A phenylalanine at the very end of the chain marked the binding site on the target, a bacterial DapH/DapD/GlmU-related protein. It followed a short, largely hydrophobic strand flanked by loops. The starting design, an 86-residue minibinder, paired its first strand with that strand and laid a loop and its second helix against the neighbouring surface.

Target sequence: MIFKIFWFLRGILYMPFFGKYKFPSYIGKPVYIGNFHRIFISKRVRIFPGSRIEVVDDESSILFEENISIGQNFHITSGGQLIIGKDTTIAENVMITNIDHEYKEIGVHILKQPLIVKETKIGENCFIGFGAVIQAGTILGNHCIVGF

Starting binder sequence: MPRPRKARFIVIRQLDENEEPEEIKVGPGGVVAYTEPLPPDDAIRLLENSGAPPEVVRMLVSEIRKRAAAAPDKKSYFSVIIVPLN

Predicted structure:
Amino acid sequence: MIFKIFWFLRGILYMPFFGKYKFPSYIGKPVYIGNFHRIFISKRVRIFPGSRIEVVDDESSILFEENISIGQNFHITSGGQLIIGKDTTIAENVMITNIDHEYKEIGVHILKQPLIVKETKIGENCFIGFGAVIQAGTILGNHCIVGF
Amino acid sequence: MPRPRKARFIVIRQLDENEEPEEIKVGPGGVVAYTEPLPPDDAIRLLENSGAPPEVVRMLVSEIRKRAAAAPDKKSYFSVIIVPLN
Repeated sequence: MIFKIFWFLRGILYMPFFGKYKFPSYIGKPVYIGNFHRIFISKRVRIFPGSRIEVVDDESSILFEENISIGQNFHITSGGQLIIGKDTTIAENVMITNIDHEYKEIGVHILKQPLIVKETKIGENCFIGFGAVIQAGTILGNHCIVGF
Repeated sequence: MPRPRKARFIVIRQLDENEEPEEIKVGPGGVVAYTEPLPPDDAIRLLENSGAPPEVVRMLVSEIRKRAAAAPDKKSYFSVIIVPLN
């Protein structure tokens, strides 16, 4: 209980830098947050300590819809539009990304190869169990329970 | 470029009696199909016989039981898929 007061105050401190931050939400001490203004946090989003939340460029985003609980040591990276549906619970040590390994294209060998982004989505009212890795291209509908 | 690793990915979809489970995509590898919808006890037995780690099974069974007890709009059926990642 006492530690959540500090997490709530941290959210207030971070609020001007997020693209959206709605109350009552809170964030435990993160490891790293990259590109704050592309991270959109709806009402009642609760994030425990140890998070790494990254958006790789200004054209990408992460949207946390309403009433999401996220356990310790969460890792999420977006190179596209990544949405976590409302009422979803994410246990500890979960990793989510929409970025795949670099793809080597024929005829562009001497050019920079882009990151491969594959749509990744978590629907509403899901439960993502501890230690799960949601790889790029994973699309979960509503009311899913995931174990890893 | 999936790495040659053995892992399990278990997805359970909670359904009402009239829903068809949608296919899911798991990573870059493709589309997989769910089992037919099962009552909670049958889904639980399937998970208990799956060979998955006991702590994972206990977590999934706990969540199934919680959702079955709270079943809004009679969402008391569960479709299960176990994806061996080779």

All structures and outcomes here came from computational prediction, and none was measured in an assay. A script made each mutant from the best design so far, called the reference. Substitutions were confined to the binder, and every residue numbered above 86 belongs to the target.

## Mutant 1

Glutamine in place of Arg13 and glutamate in place of Met59 gave a better predicted binder, which became the reference. On the second helix, Glu59 kept methionine's contacts with target Phe127, Gly129 and Phe130 and added a hydrogen bond to the Phe130 backbone. On the first strand, Gln13 gave up arginine's bond to target Asn142, while binder Ile24 settled against Leu140. The new bond may have anchored the helix, although neither substitution was tested alone.

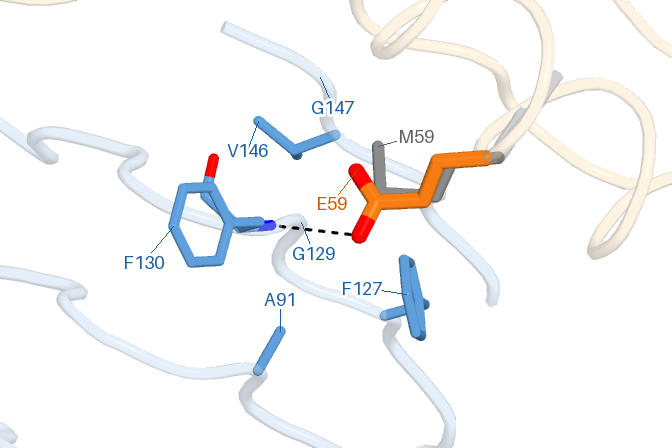
Glutamate (orange) in place of Met59 (gray), with target residues including Phe127, Gly129 and Phe130 in blue. Here and below, any dashes link polar atoms that lie close in one sampled model; the text follows the consensus of the predictions, so the two can differ.

## Mutant 2

With alanine in place of Val11 and proline in place of Lys25, computed binding went down sharply. The complex could not be modelled reliably. Val11 had nestled among target Leu140, Cys144 and Val146, and Lys25 had shared a backbone hydrogen bond with Ile139. Alanine offers less hydrophobic surface and proline lacks an amide hydrogen, so either could have been responsible.

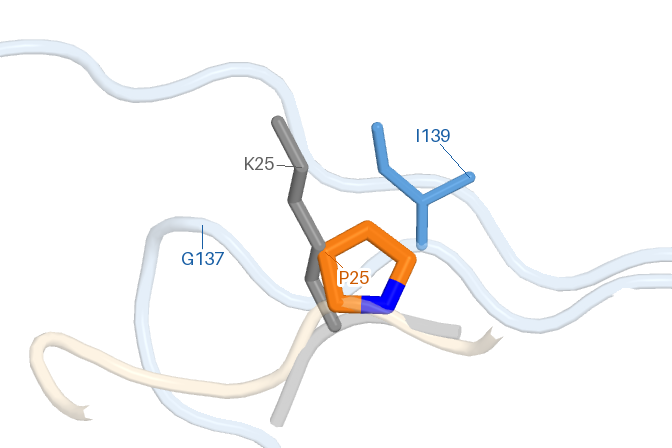
Proline in place of Lys25, beside target Gly137 and Ile139.

## Mutant 3

Phenylalanine in place of Glu59, serine in place of Leu60 and methionine in place of Leu85 brought a large predicted loss. Phe59 still lay against the target, but its ring could not hydrogen-bond to the Phe130 backbone. Ser60 lost contact with target Gly147, and Met85 with Phe148. Losing a polar anchor and losing leucine packing may both have contributed.

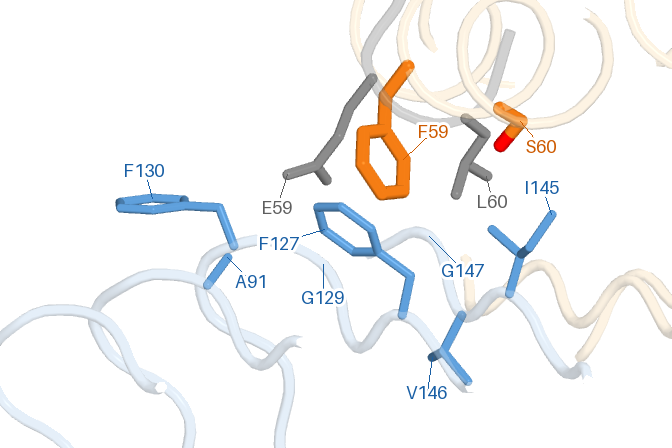
Phenylalanine in place of Glu59 and serine in place of Leu60, near target Phe127, Phe130 and Gly147.

## Mutant 4

Leucine in place of Phe9, methionine in place of Glu22, asparagine in place of Val56 and lysine in place of Glu63 were predicted to diminish binding. Leu9 retained target Ile134 and Val146 but no longer reached Phe148, and binder Val11 parted from Cys144. Lys63 kept glutamate's partners, and Met22 made no lasting contact. A new hydrogen bond from Asn56 to the Phe148 backbone apparently did not offset the reduced packing.

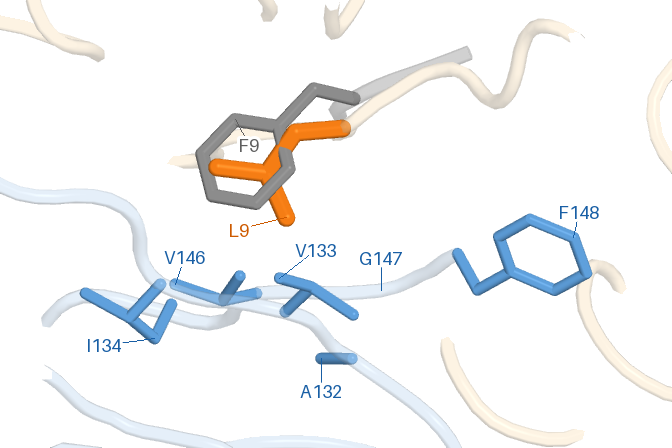
Leucine in place of Phe9, among target Ile134, Val146 and Phe148.

## Mutant 5

Leucine in place of Arg8, proline in place of Glu23 and leucine in place of Tyr34 were predicted to boost binding, and all were carried forward. Leu8, like arginine, only grazed target Gly147 and Phe148, and the two loop positions stayed off the interface. Binder Ala7 gained contact with Phe148, but the contacts otherwise left the gain unexplained.

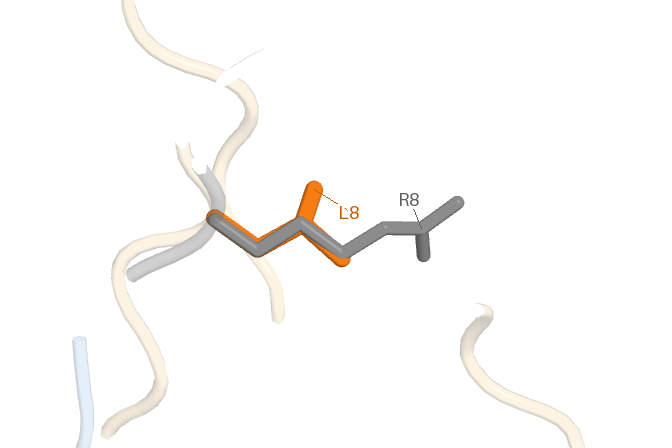
Leucine in place of Arg8, with no target residue near enough to be drawn.

## Mutant 6

Tyrosine in place of Phe9, glutamate in place of Lys25, phenylalanine in place of Leu60 and glutamine in place of Glu63 made a much poorer predicted binder. Tyr9 gained a backbone bond to target Gly147 but left Ile134 and Val146, while binder Val11 shifted from Leu140 and Cys144 to Val146. Glu25 and Gln63 preserved the earlier contacts. A hydroxyl in a hydrophobic patch, or the bulk of Phe60 against the target strand, may have displaced the binder's first strand.

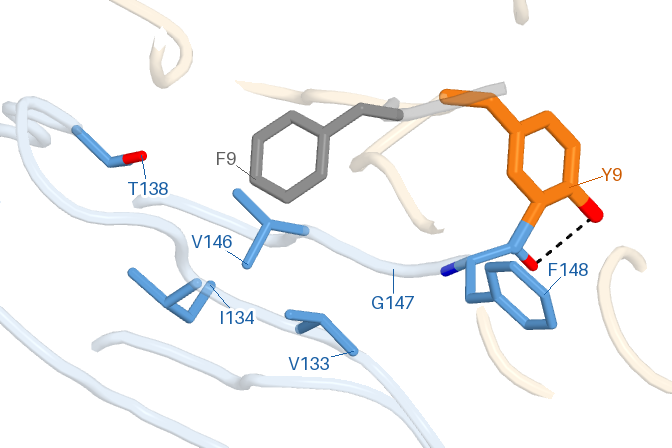
Tyrosine in place of Phe9, with target Ile134, Val146, Gly147 and Phe148.

## Mutant 7

Valine in place of Ile24 and arginine in place of Lys25 left computed binding essentially unchanged, and the reference was kept. Val24 still met target Leu140. Arg25 added contact with Gly137 and preserved the bond to Ile139, which runs between backbones and so need not depend on lysine.

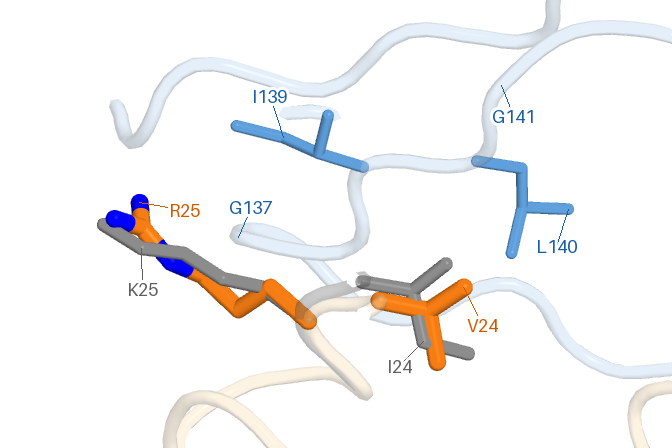
Arginine in place of Lys25 and valine in place of Ile24, beside target Gly137, Ile139 and Leu140.

## Mutant 8

Threonine in place of Ala7, arginine in place of Ile10 and glutamine in place of Arg67 were expected to reduce affinity greatly. The binder's placement became uncertain. In the reference, Ala7 touched target Phe148, Ile10 paired with the Gly147 backbone, and Arg67 engaged Asn125 and Ile145. Exchanging a strand-favoring isoleucine for a long, charged residue may have unsettled the pairing, though this was not isolated.

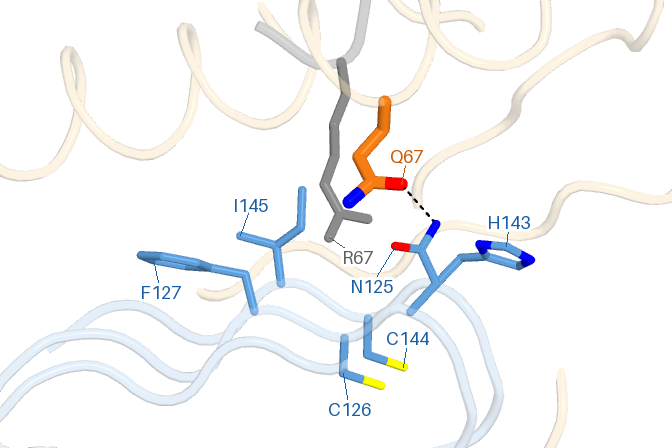
Glutamine in place of Arg67, near target Asn125 and Ile145.

## Mutant 9

Tyrosine in place of Gln14, methionine in place of Glu59 and phenylalanine in place of Glu63 sent computed binding far down. Tyr14 kept the backbone bond to target His143, and Phe63 still covered Phe127 and Ile145. Met59, however, touched only Phe127, and binder Arg67 released Asn125 and Ile145. The helix thus lost its hydrogen bonds to the target loops, a plausible cause.

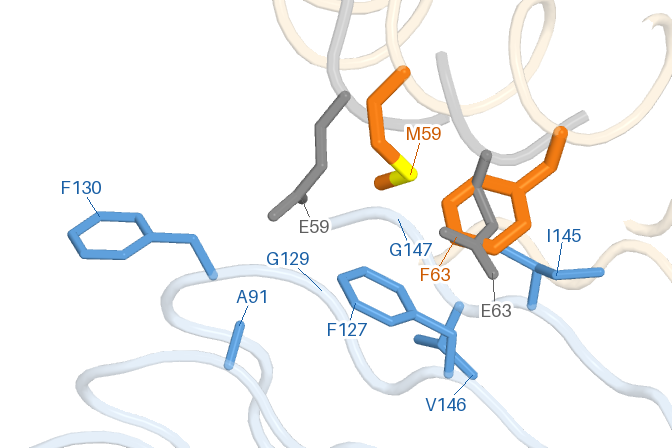
Methionine in place of Glu59 and phenylalanine in place of Glu63, with target Phe127, Phe130 and Ile145.

## Mutant 10

Isoleucine in place of Gln14 and arginine in place of Val56 produced a large predicted loss. Ile14 kept its backbone bond and added packing against target His143 and Ile145, while Arg56 traded Gly147 for Phe130 and Phe148. Binder Arg67 and Lys75 withdrew from Ile145 and His143, respectively. The new side chains may have nudged the helix aside, but the contacts did not clearly explain so large an effect.

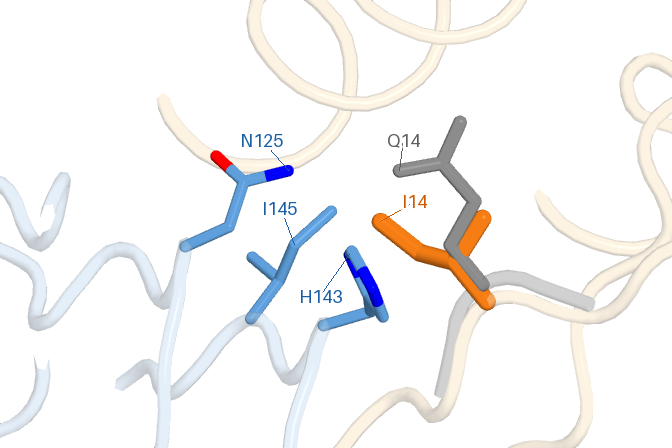
Isoleucine in place of Gln14, beside target Asn125, His143 and Ile145.

## Mutant 11

Tryptophan in place of Leu8, tyrosine in place of Glu59, leucine in place of Glu63 and threonine in place of Leu85 were predicted to diminish binding markedly. Trp8 remained peripheral, and Leu63 kept glutamate's partners. Tyr59 held only target Phe127, forfeiting the Phe130 bond, and Thr85 fell away from Phe148. Binder Val56 and Ile12 also lost packing, suggesting a generally looser fit.

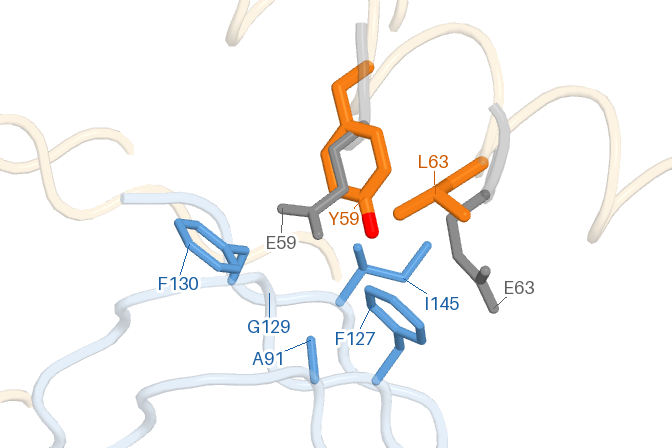
Tyrosine in place of Glu59 and leucine in place of Glu63, near target Phe127, Phe130 and Ile145.

## Mutant 12

Valine in place of Ile24 and alanine in place of Ser62 made no appreciable difference to predicted binding and were not adopted. Valine again sufficed to reach target Leu140, and position 62 had no stable contact with either side chain. Binder Ala7 slipped from Phe148 at little apparent cost.

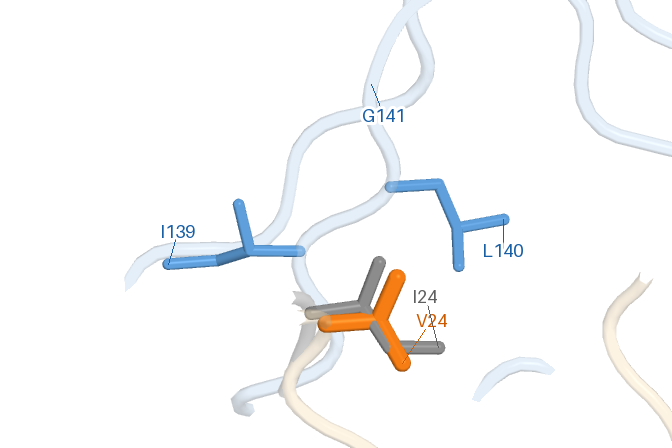
Valine in place of Ile24, with target Ile139, Leu140 and Gly141.

## Mutant 13

With threonine in place of Glu59 and phenylalanine in place of Glu63, the design was a far poorer predicted binder. Phe63 maintained contact with target Phe127 and Ile145, whereas Thr59 disengaged, probably being too short to reach the Phe130 backbone. Binder Gln13 gained a bond to Asn142. The contacts pointed to position 59, although a penalty from Phe63 could not be excluded.

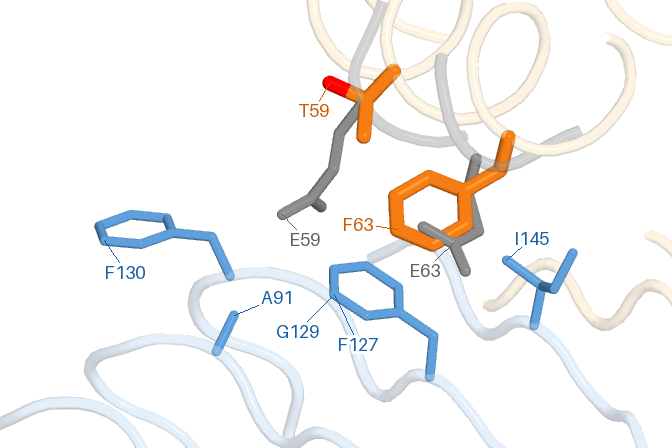
Phenylalanine in place of Glu63 and threonine in place of Glu59, beside target Phe127, Phe130 and Ile145.

## Mutant 14

Serine in place of Phe9, leucine in place of Ile10 and proline in place of Arg67 were expected to reduce affinity severely. No dependable model of the complex emerged. Serine removed the ring that had rested on target Ile134, Val146 and Phe148, leucine favors strands less than isoleucine, and proline tends to break helices. Any of these could have contributed.

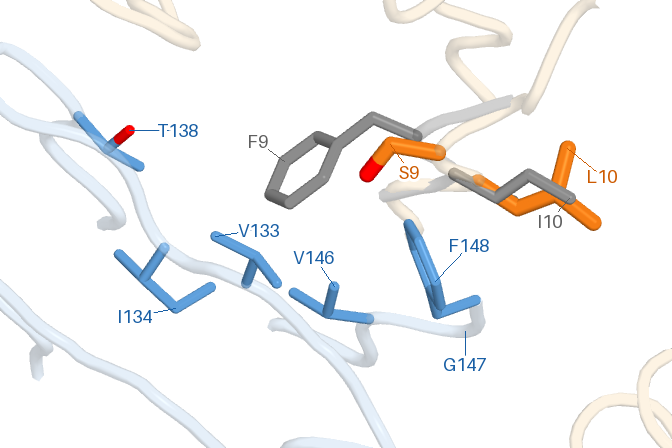
Serine in place of Phe9 and leucine in place of Ile10, near target Ile134, Val146, Gly147 and Phe148.

## Mutant 15

Methionine in place of Ile12 and leucine in place of Lys75 resulted in a predicted loss. Ile12 had held target Ile145 through both its backbone and its side chain, but Met12 merely brushed His143 and Cys144. Leu75 lost lysine's contact with His143. The strand pairing may have frayed without a beta-branched residue, whose shape favors an extended backbone.

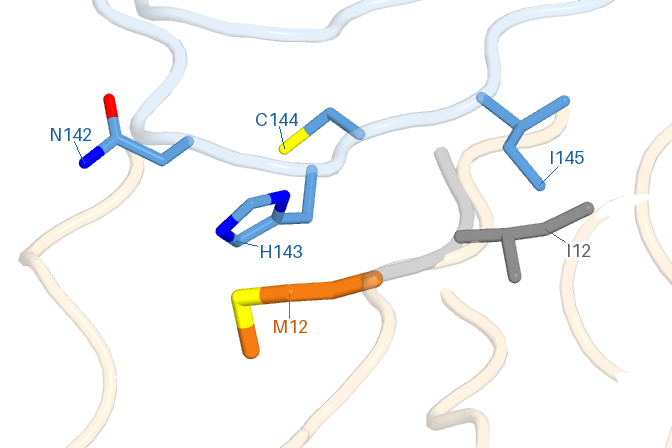
Methionine in place of Ile12, with target His143, Cys144 and Ile145.

## Mutant 16

With valine in place of Leu8, threonine in place of Phe9, tyrosine in place of Glu59 and threonine in place of Ile64, computed binding went down steeply. The binder could not be positioned with confidence. Leu8 and Ile64 had been marginal to the interface, so the likelier causes were the removal of Phe9 from its hydrophobic patch and of the Glu59 bond to target Phe130.

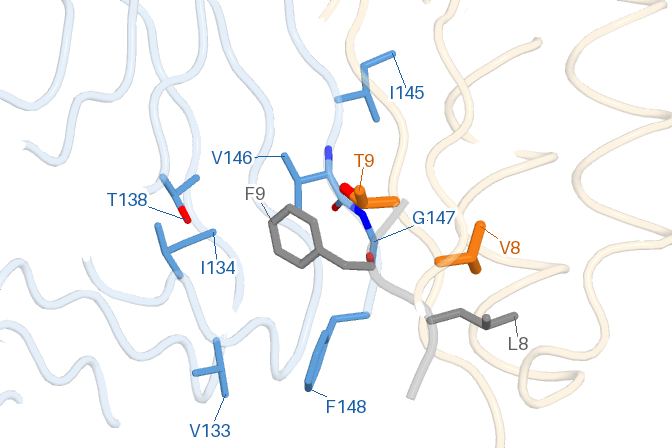
Threonine in place of Phe9 and valine in place of Leu8, overlaid on the reference pose near target Ile134, Val146 and Phe148.

## Mutant 17

Valine in place of Ile12, valine in place of Ile24, proline in place of Gly30 and lysine in place of Pro72 were expected to enhance affinity, and this mutant became the reference. Val12, beta-branched like isoleucine, preserved the bond and packing with target Ile145, which binder Leu60 now reached too, perhaps because valine left room. Val24 stayed on Leu140, and binder Lys75 left His143. Pro30 and Lys72 lay off the interface but could have acted through loop shape, so no single substitution could be credited.

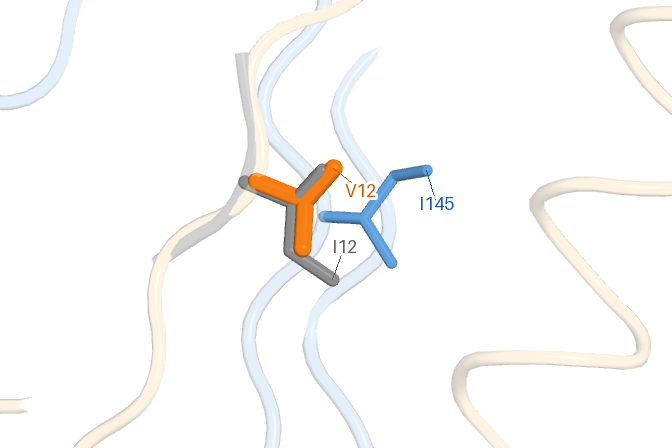
Valine in place of Ile12, beside target Ile145.

## Mutant 18

Asparagine in place of Glu63, isoleucine in place of Arg67 and tyrosine in place of Phe78 yielded a comparable predicted binder, and the reference stood. Asn63 still lay on target Phe127 and Ile145, Ile67 kept Ile145 without bonding to Asn125, and Tyr78 lost only a glancing contact. Neither the Asn125 bond nor this pair of helix charges appeared essential.

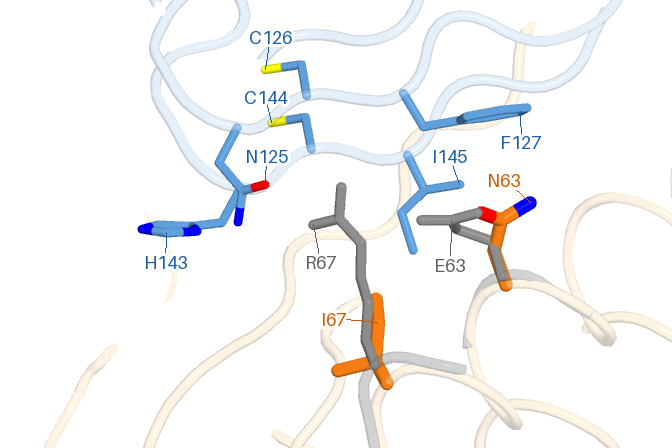
Isoleucine in place of Arg67 and asparagine in place of Glu63, with target Asn125, Phe127 and Ile145.

## Mutant 19

Asparagine in place of Gly27, lysine in place of Glu59, glutamate in place of Leu60 and aspartate in place of Glu63 were predicted to diminish binding greatly. The bound arrangement was left unresolved. Gly27 had bonded through its backbone to target Thr138, possibly in a conformation suited to glycine. Lysine cannot accept a hydrogen bond as Glu59 presumably did, and Glu60 put a charge where leucine had covered Ile145 and Gly147. These possible causes could not be separated.

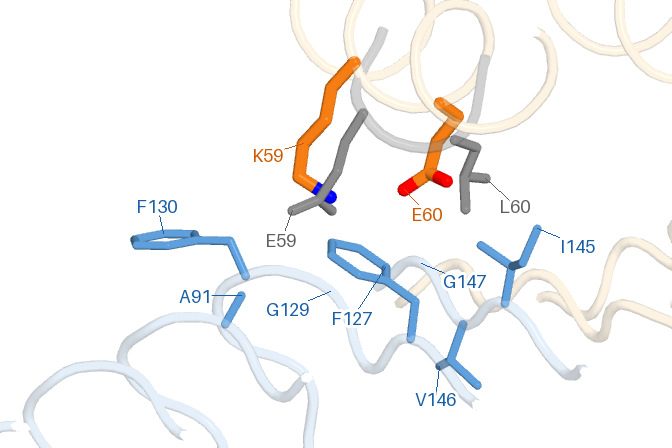
Lysine in place of Glu59 and glutamate in place of Leu60, near target Phe130, Ile145 and Gly147.

## The final design and the target's preferences

Mutant 17 was the best design overall, with a confidently modelled interface and far better predicted binding than the start. It combined its own substitutions with those of mutants 1 and 5.

Final binder sequence: MPRPRKALFIVVQQLDENEEPEPVKVGPGPVVALTEPLPPDDAIRLLENSGAPPEVVRELVSEIRKRAAAAKDKKSYFSVIIVPLN

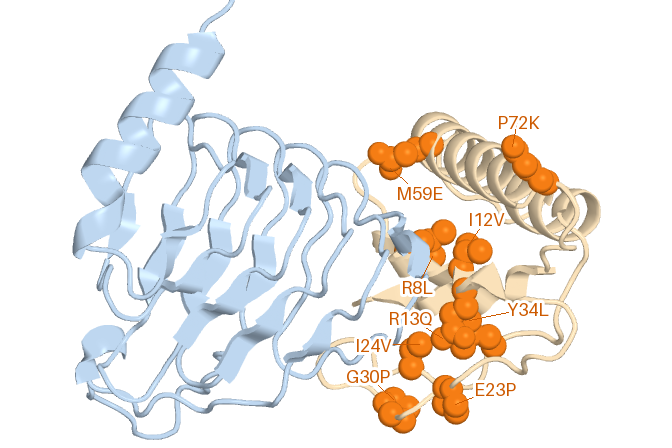
The final complex, with the target in pale blue, the binder in pale orange and side chains that differ from the start as orange spheres.

The predictions favored a binder strand that paired through the backbones of positions 10, 12 and 14 with target Gly147, Ile145 and His143. Its preferred side chains were phenylalanine at 9, against Ile134, Val146 and Phe148, and beta-branched hydrophobic residues at 10 to 12. In the adjoining binder loop, isoleucine or valine at 24 covered Leu140, lysine or arginine at 25 kept the backbone bond to Ile139, and Gly27 bonded to Thr138.

On the helix, the models favored glutamate at 59, bonded to the target's Phe130 backbone, with Val56 and Leu60 over Gly147. Positions 63 and 67 tolerated asparagine and isoleucine together, and Leu85 on the second strand helped cover Phe148. Because substitutions always came in groups, these preferences remained inferences. The predictions argued against replacing Phe9 or Glu59, shrinking Val11, or introducing methionine at 12, proline at 25 or 67, arginine at 10 or 56, hydrophobic bulk at 14, or polar or aromatic residues at 60.